# Tuning a minibinder against a DUF3052 protein

The target was a DUF3052 domain-containing protein from the Terrabacteria group, and the starting design was an 83-residue helical minibinder.

Target sequence: MADAWKKLMLHKAKRPLALNVPGGDYEKLLGSLPEGSVVETEPTGENGAYDFVHLFVTSVAELEEKGPLALAAIQHDGVLWFSYPKKTSKIKTDINRDAGWKIVRAAGYEAVTQVAIDETWSALRFRPASAIPTLTRSFTND

Starting design: SREKEALIRRGRRVIARLRELERRARSEEAARRWRELRRRAERLVERFKGEEDPKALVLVLSFFLRQSERLARRVERERRRRQ

Backbone model:
Amino acid sequence: MADAWKKLMLHKAKRPLALNVPGGDYEKLLGSLPEGSVVETEPTGENGAYDFVHLFVTSVAELEEKGPLALAAIQHDGVLWFSYPKKTSKIKTDINRDAGWKIVRAAGYEAVTQVAIDETWSALRFRPASAIPTLTRSFTND
Amino acid sequence: SREKEALIRRGRRVIARLRELERRARSEEAARRWRELRRRAERLVERFKGEEDPKALVLVLSFFLRQSERLARRVERERRRRQ
Repeated sequence: MADAWKKLMLHKAKRPLALNVPGGDYEKLLGSLPEGSVVETEPTGENGAYDFVHLFVTSVAELEEKGPLALAAIQHDGVLWFSYPKKTSKIKTDINRDAGWKIVRAAGYEAVTQVAIDETWSALRFRPASAIPTLTRSFTND
Repeated sequence: SREKEALIRRGRRVIARLRELERRARSEEAARRWRELRRRAERLVERFKGEEDPKALVLVLSFFLRQSERLARRVERERRRRQ
């Protein structure tokens, strides 16, 4: 509950945006939000306006449809999460930790961290490859 | 291809427009924001030029350029109205 937003680094965000949230209520999904946090759900800001963006998708097709907005909204090396259904969920998907991310990698991003949000959703954090100071690629080798 | 070259040309035009917005910015904060957007456009265009399978980058680059053009037009309209 409280651990979900800590794992997502939401407490450090000054202008967070949550897109395509299951059930439409990000606070309910996470169980709570950091004190004083206001999470936008519609991108009313400009390109690069958000230091935290979290997009939920269930398929590569949906990622191709909605991913460009998330990628445009996030500031350089802001906290960028993509959530997808866990293998153990009932939701059929062609995305997993290692597959489905062509559009994100094409934009110059690499996966760096995965966390579980709940029993249904995993979140995968991406950073610009240019912003990664070490050549740690153990996450991408499995 | 003709489509690939057209998108590259559009990218160059947007980059030039963002550079102008950066130069004309009223504050250092605004200038930094325009510079960051320009740098992102430059990186996307360069990746697109070198990409063998461009489909994914067409989606990302096209969207980013469209949003950048919209932003530039809105800023120019707002500046004219202040006068």

The binder lay against the target with its second and third helices. Helix 2 reached target loops through arginines, while helix 3 set nonpolar side chains against the target helices bearing Pro68 and Ile103. All structures and outcomes here were computed, and none was measured. Each variant was built on and compared with the incumbent, the best design so far.

## R74M

Arg74, on binder helix 3, only grazed target Glu46. The variant ranked worse. Met74 made no lasting contact, and losing a positive charge near the glutamate may have mattered.

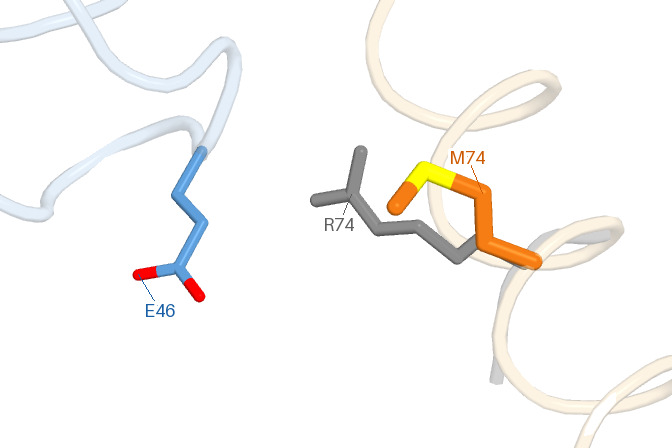
R74M near target Glu46, with the old side chain gray, the new one orange and target residues blue. Each close-up shows one of several predicted models, with close polar atoms joined by dashes; the text counts only contacts that most of the models share.

## L37K and F63N

Binder Leu37 rested on target Asn47, and binder Phe63 covered target Pro68, Leu69 and Ala72. Together, the substitutions were predicted to destabilize the complex greatly. No reliable pose emerged, and their effects could not be separated.

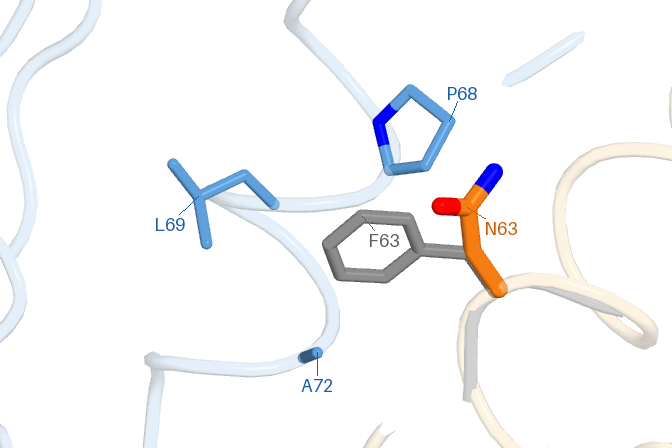
F63N overlaid on the earlier pose, with target Pro68, Leu69 and Ala72.

## K49E and E52K

Neither Lys49, on binder helix 2, nor Glu52, in the following loop, steadily touched the target. Reversing both charges left the ranking about level. The new side chains also stayed clear, which probably explained the tolerance.

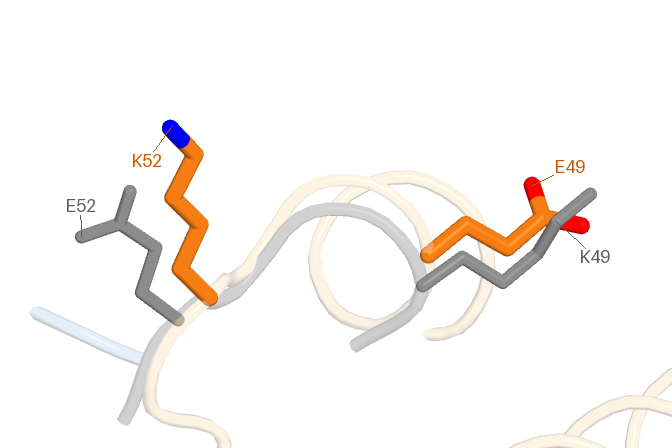
K49E and E52K, with no target residue close enough to draw.

## R47Q

Arg47, on binder helix 2, hydrogen-bonded to the backbone of target Arg105 and Ala106 and lay against target Gly108. Glutamine came out far behind in the prediction. Those bonds may have helped this particular design, but without a dependable pose the cause remained uncertain.

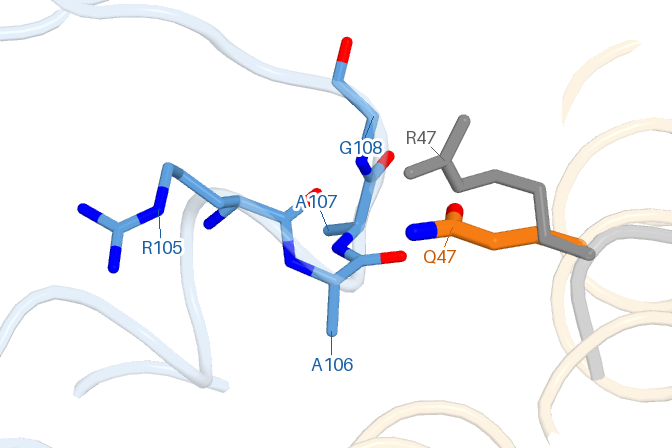
R47Q overlaid on the earlier pose, with target Arg105 through Gly108.

## L71Y

Leu71, on binder helix 3, leaned on target Glu46. Tyrosine was expected to enhance affinity greatly, and this variant became the incumbent. Tyr71 itself held no steady contact, so its interactions did not explain the gain. Elsewhere, binder Arg47 met target Ala107 and binder Gln67 met target Gly45, while binder Ala56 left target Lys102.

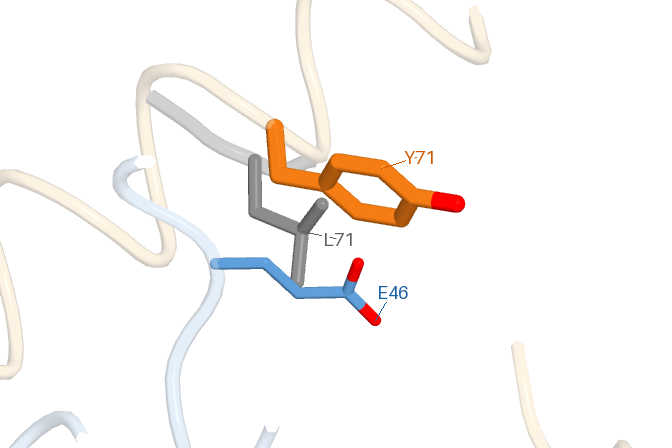
L71Y beside target Glu46.

## Q67N

Gln67, on binder helix 3, rested on target Gly45 and hydrogen-bonded to its backbone. The shorter amide ranked worse. Asn67 kept that bond and added one to target Asn47, but lost the packing, suggesting that fit mattered more than extra bonding.

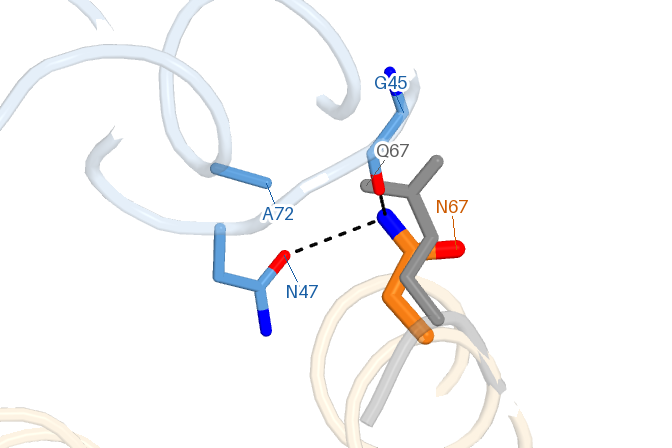
Q67N with target Gly45, Asn47 and Ala72.

## R40A

Arg40, on binder helix 2, hydrogen-bonded to the backbone of target Leu71 and Ile74. Alanine was predicted to destabilize the complex severely, and no trustworthy pose was found. A methyl group cannot donate hydrogen bonds to backbone carbonyls, so an anchor had probably been removed.

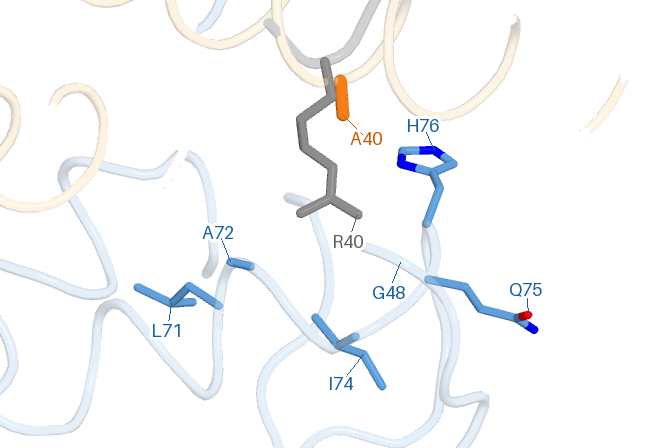
R40A with target Leu71, Ala72, Ile74 and His76.

## R47F and L59F

Binder Arg47 still held the backbone of target Arg105 and Ala106, while Leu59, on binder helix 3, touched target Glu64 and Ile103. The double variant ranked far worse. Its placement was uncertain; either ring might have crowded the interface.

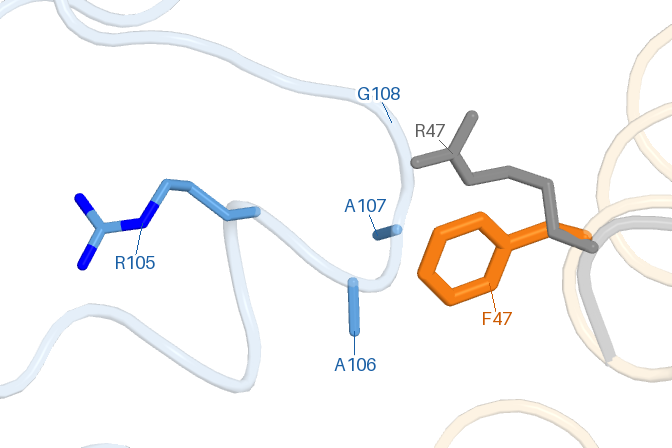
R47F overlaid on the earlier pose, with target Arg105 through Gly108.

## F63L

Phe63, on binder helix 3, spanned target Pro68, Leu69 and Ala72. Leucine was expected to reduce affinity sharply. It reached target Pro68 and Leu69 but missed Ala72, suggesting that this nonpolar patch needed the ring's breadth.

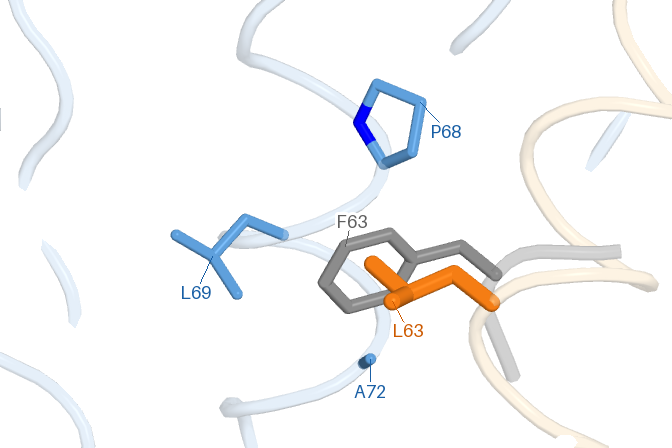
F63L against target Pro68, Leu69 and Ala72.

## F63P

Proline next replaced binder Phe63 over the same patch. This variant fell far behind in the prediction. Pro63 made no stable contact, and binder Ala56 lost target Ile103. Besides covering less surface, proline lacks a backbone NH and may have distorted the helix.

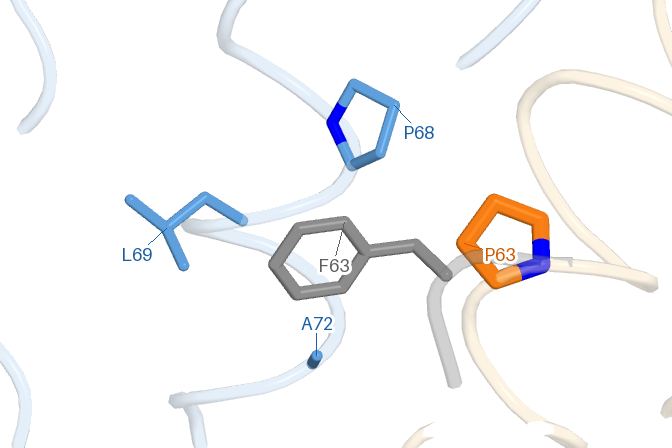
F63P facing target Pro68, Leu69 and Ala72.

## R33N

Arg33, on binder helix 2, formed a salt bridge with target Glu46. Asparagine was predicted to destabilize the complex. It made no persistent contact, probably being too short, and had no charge to complement the glutamate.

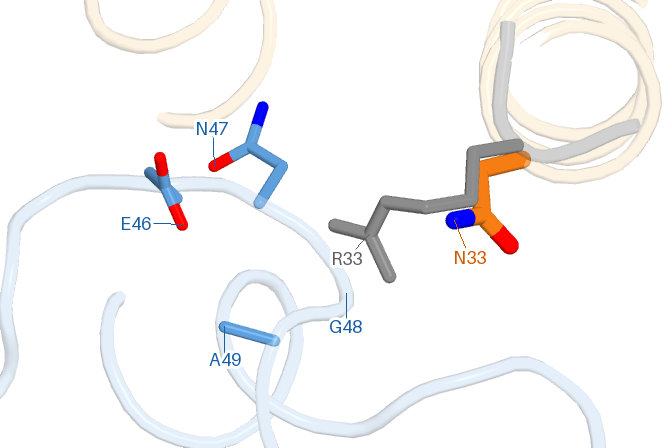
R33N near target Glu46, Asn47, Gly48 and Ala49.

## L37Q

Leu37, on binder helix 2, sat against target Asn47. The glutamine variant came out ahead in the prediction and became the incumbent, retaining Tyr71. Gln37 kept the packing, although binder Gln67 let go of target Gly45. An amide plausibly suited this polar loop better than a hydrocarbon.

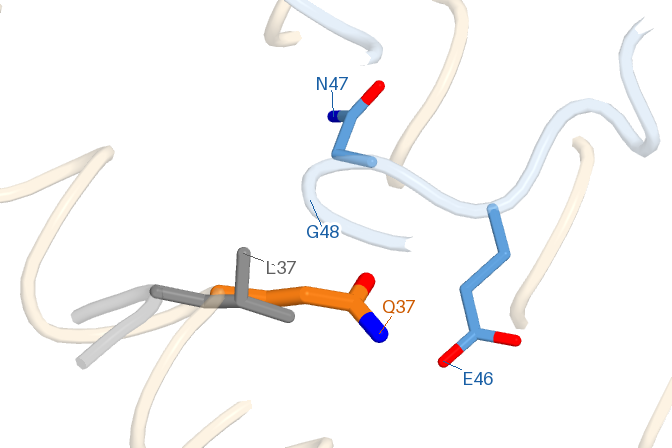
L37Q with target Glu46, Asn47 and Gly48.

## Q37W and R74K

Binder Gln37 touched target Asn47, and binder Arg74 now hydrogen-bonded to the backbone of target Thr44. The pair was expected to reduce affinity substantially. Trp37 lay on target Glu46 and Asn47, while Lys74 had no regular partner. Added bulk, the lost bond or both could have been responsible.

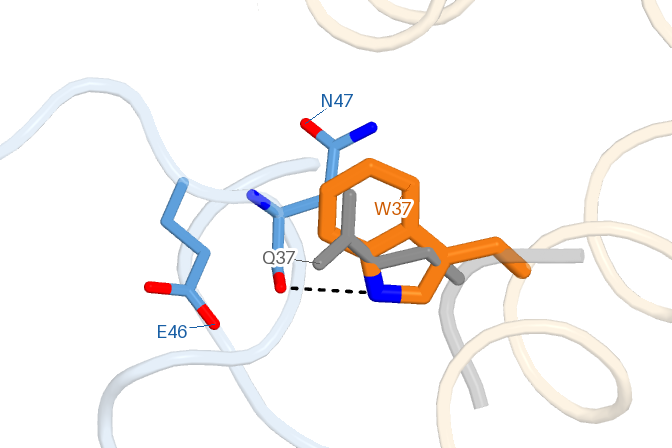
Q37W against target Glu46 and Asn47.

## F64E

Phe64, on binder helix 3, touched target Asn47 and Ala72 and made a backbone hydrogen bond with that asparagine. The ranking hardly moved, and the incumbent stayed. The glutamate kept both interactions with target Asn47 but lost Ala72. Binder Arg40 gained contacts with both target residues, perhaps compensating.

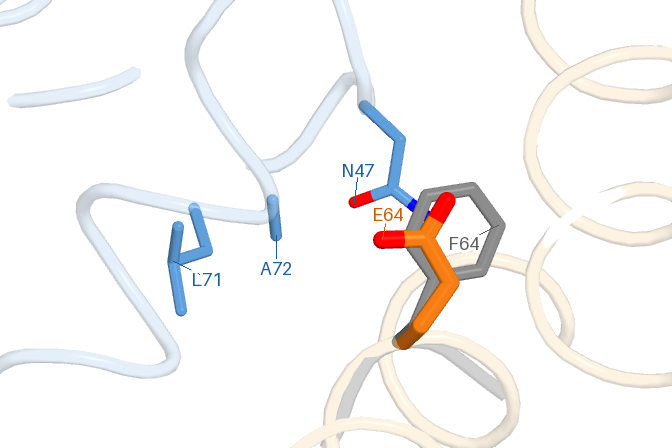
F64E with target Asn47, Leu71 and Ala72.

## R43F and R81A

Arg43, on binder helix 2, touched and hydrogen-bonded to target His76; Arg81, late in binder helix 3, had no steady partner. Together, the substitutions were predicted to stabilize the complex, and both joined Gln37 and Tyr71 in the incumbent. Phe43 settled on target Gly108, while Ala81 stayed clear. Glycine leaves backbone exposed for a flat ring to cover, a plausible benefit, though neither substitution was tested alone.

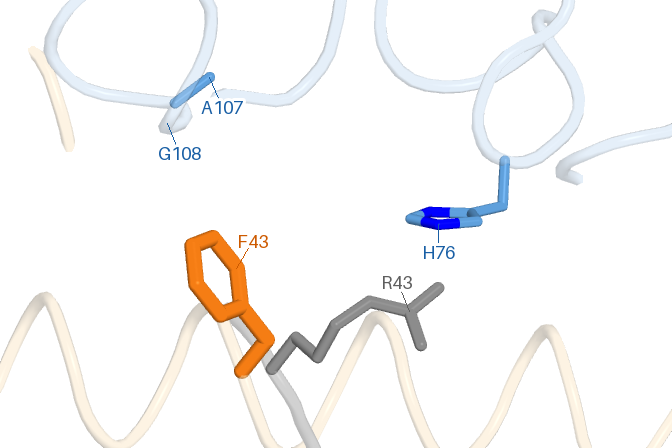
R43F with target His76, Ala107 and Gly108.

## R47G

Binder Arg47 bonded to the backbone of target Arg105 and Ala106 and rested on target Ala106 and Gly108. Glycine ranked about the same and was not adopted. Gly47 had no steady contact, and binder Leu57 and Leu59 lost some packing, but binder Glu36 gained target Gly48, Gln75 and His76. That shift may have compensated, and the arginine appeared dispensable in this background.

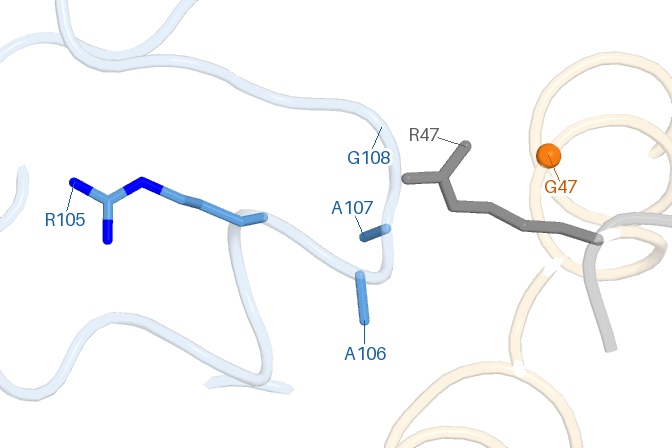
R47G near target Arg105 through Gly108.

## F43H and R74N

Binder Phe43 covered target Gly108, and binder Arg74 held the backbone of target Thr44. The prediction put this variant behind. His43 merely brushed target Ala107 and Gly108, and Asn74 made no lasting contact. Either loss could have contributed, despite added packing elsewhere.

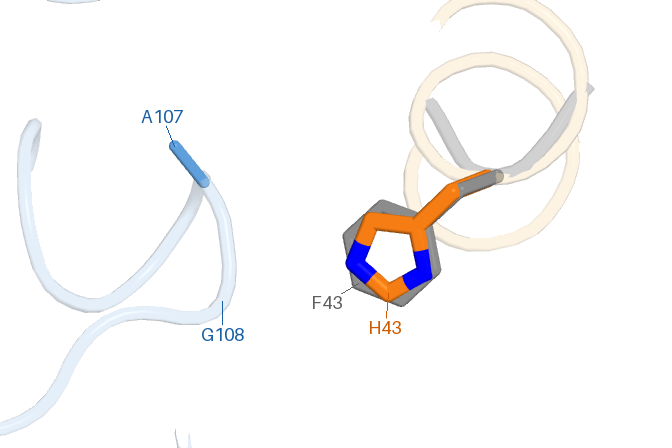
F43H beside target Ala107 and Gly108.

## F64Y

Binder Phe64 rested on target Asn47 and Ala72, with a backbone hydrogen bond to the former. Tyrosine left predicted affinity essentially unchanged, so the incumbent stood. Tyr64 preserved these contacts, suggesting that its hydroxyl added little. Meanwhile, binder Arg40 traded its backbone bonds to target Leu71 and Ile74 for one to target Ala107.

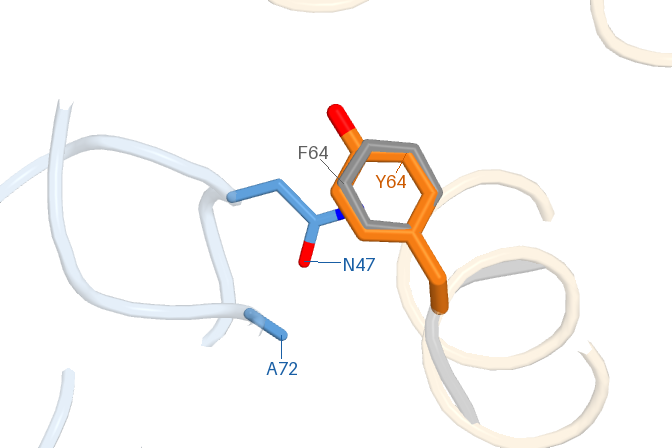
F64Y against target Asn47 and Ala72.

## The final design

The best design carried L37Q, R43F, L71Y and R81A. It ranked far better than the start, with a confidently predicted interface. In this model, binder Gln37 hydrogen-bonded to target Glu46 and the backbone of target Asn47. Binder Tyr71 now lay on target Gly45 and Glu46, also bonding to that glutamate.

Final sequence: SREKEALIRRGRRVIARLRELERRARSEEAARRWREQRRRAEFLVERFKGEEDPKALVLVLSFFLRQSERYARRVERERRARQ

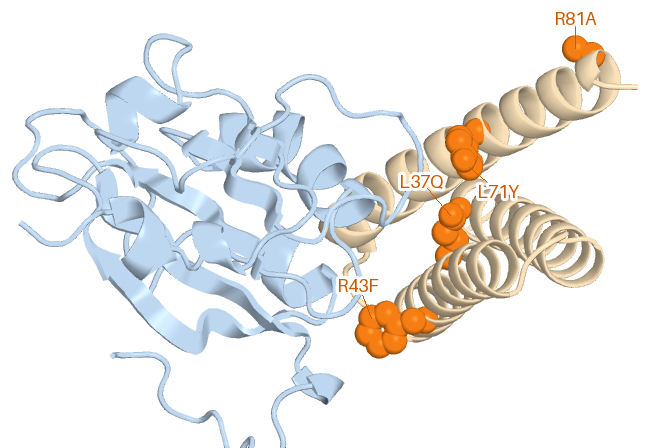
The final complex, with the target pale blue, the binder pale orange and side chains that differ from the start as orange spheres.

## What this target wants from a binder

The predictions favored a broad aromatic ring at binder position 63, over target Pro68, Leu69 and Ala72, and arginine at binder position 40, within reach of target backbone. Binder Ala56, Leu57, Leu59 and Val60 supplied nonpolar packing around target Ile103 and Ala106, though none was varied alone.

Along the target loop from Thr44 to Asn47, the predictions favored long side chains capable of hydrogen bonding: binder Arg33, Gln37, Tyr71 and Arg74. Binder Phe43 over target Gly108 looked useful, but was only tested alongside other substitutions.

Binder position 64 tolerated glutamate or tyrosine, and positions 49 and 52 accepted a joint charge swap. Binder position 47 remained ambiguous: glutamine fared badly early, while glycine was neutral later. The changes to avoid, according to the predictions, were shrinking binder Phe63 or putting proline there, removing binder Arg40, and shortening binder Arg33, Gln67 or Arg74.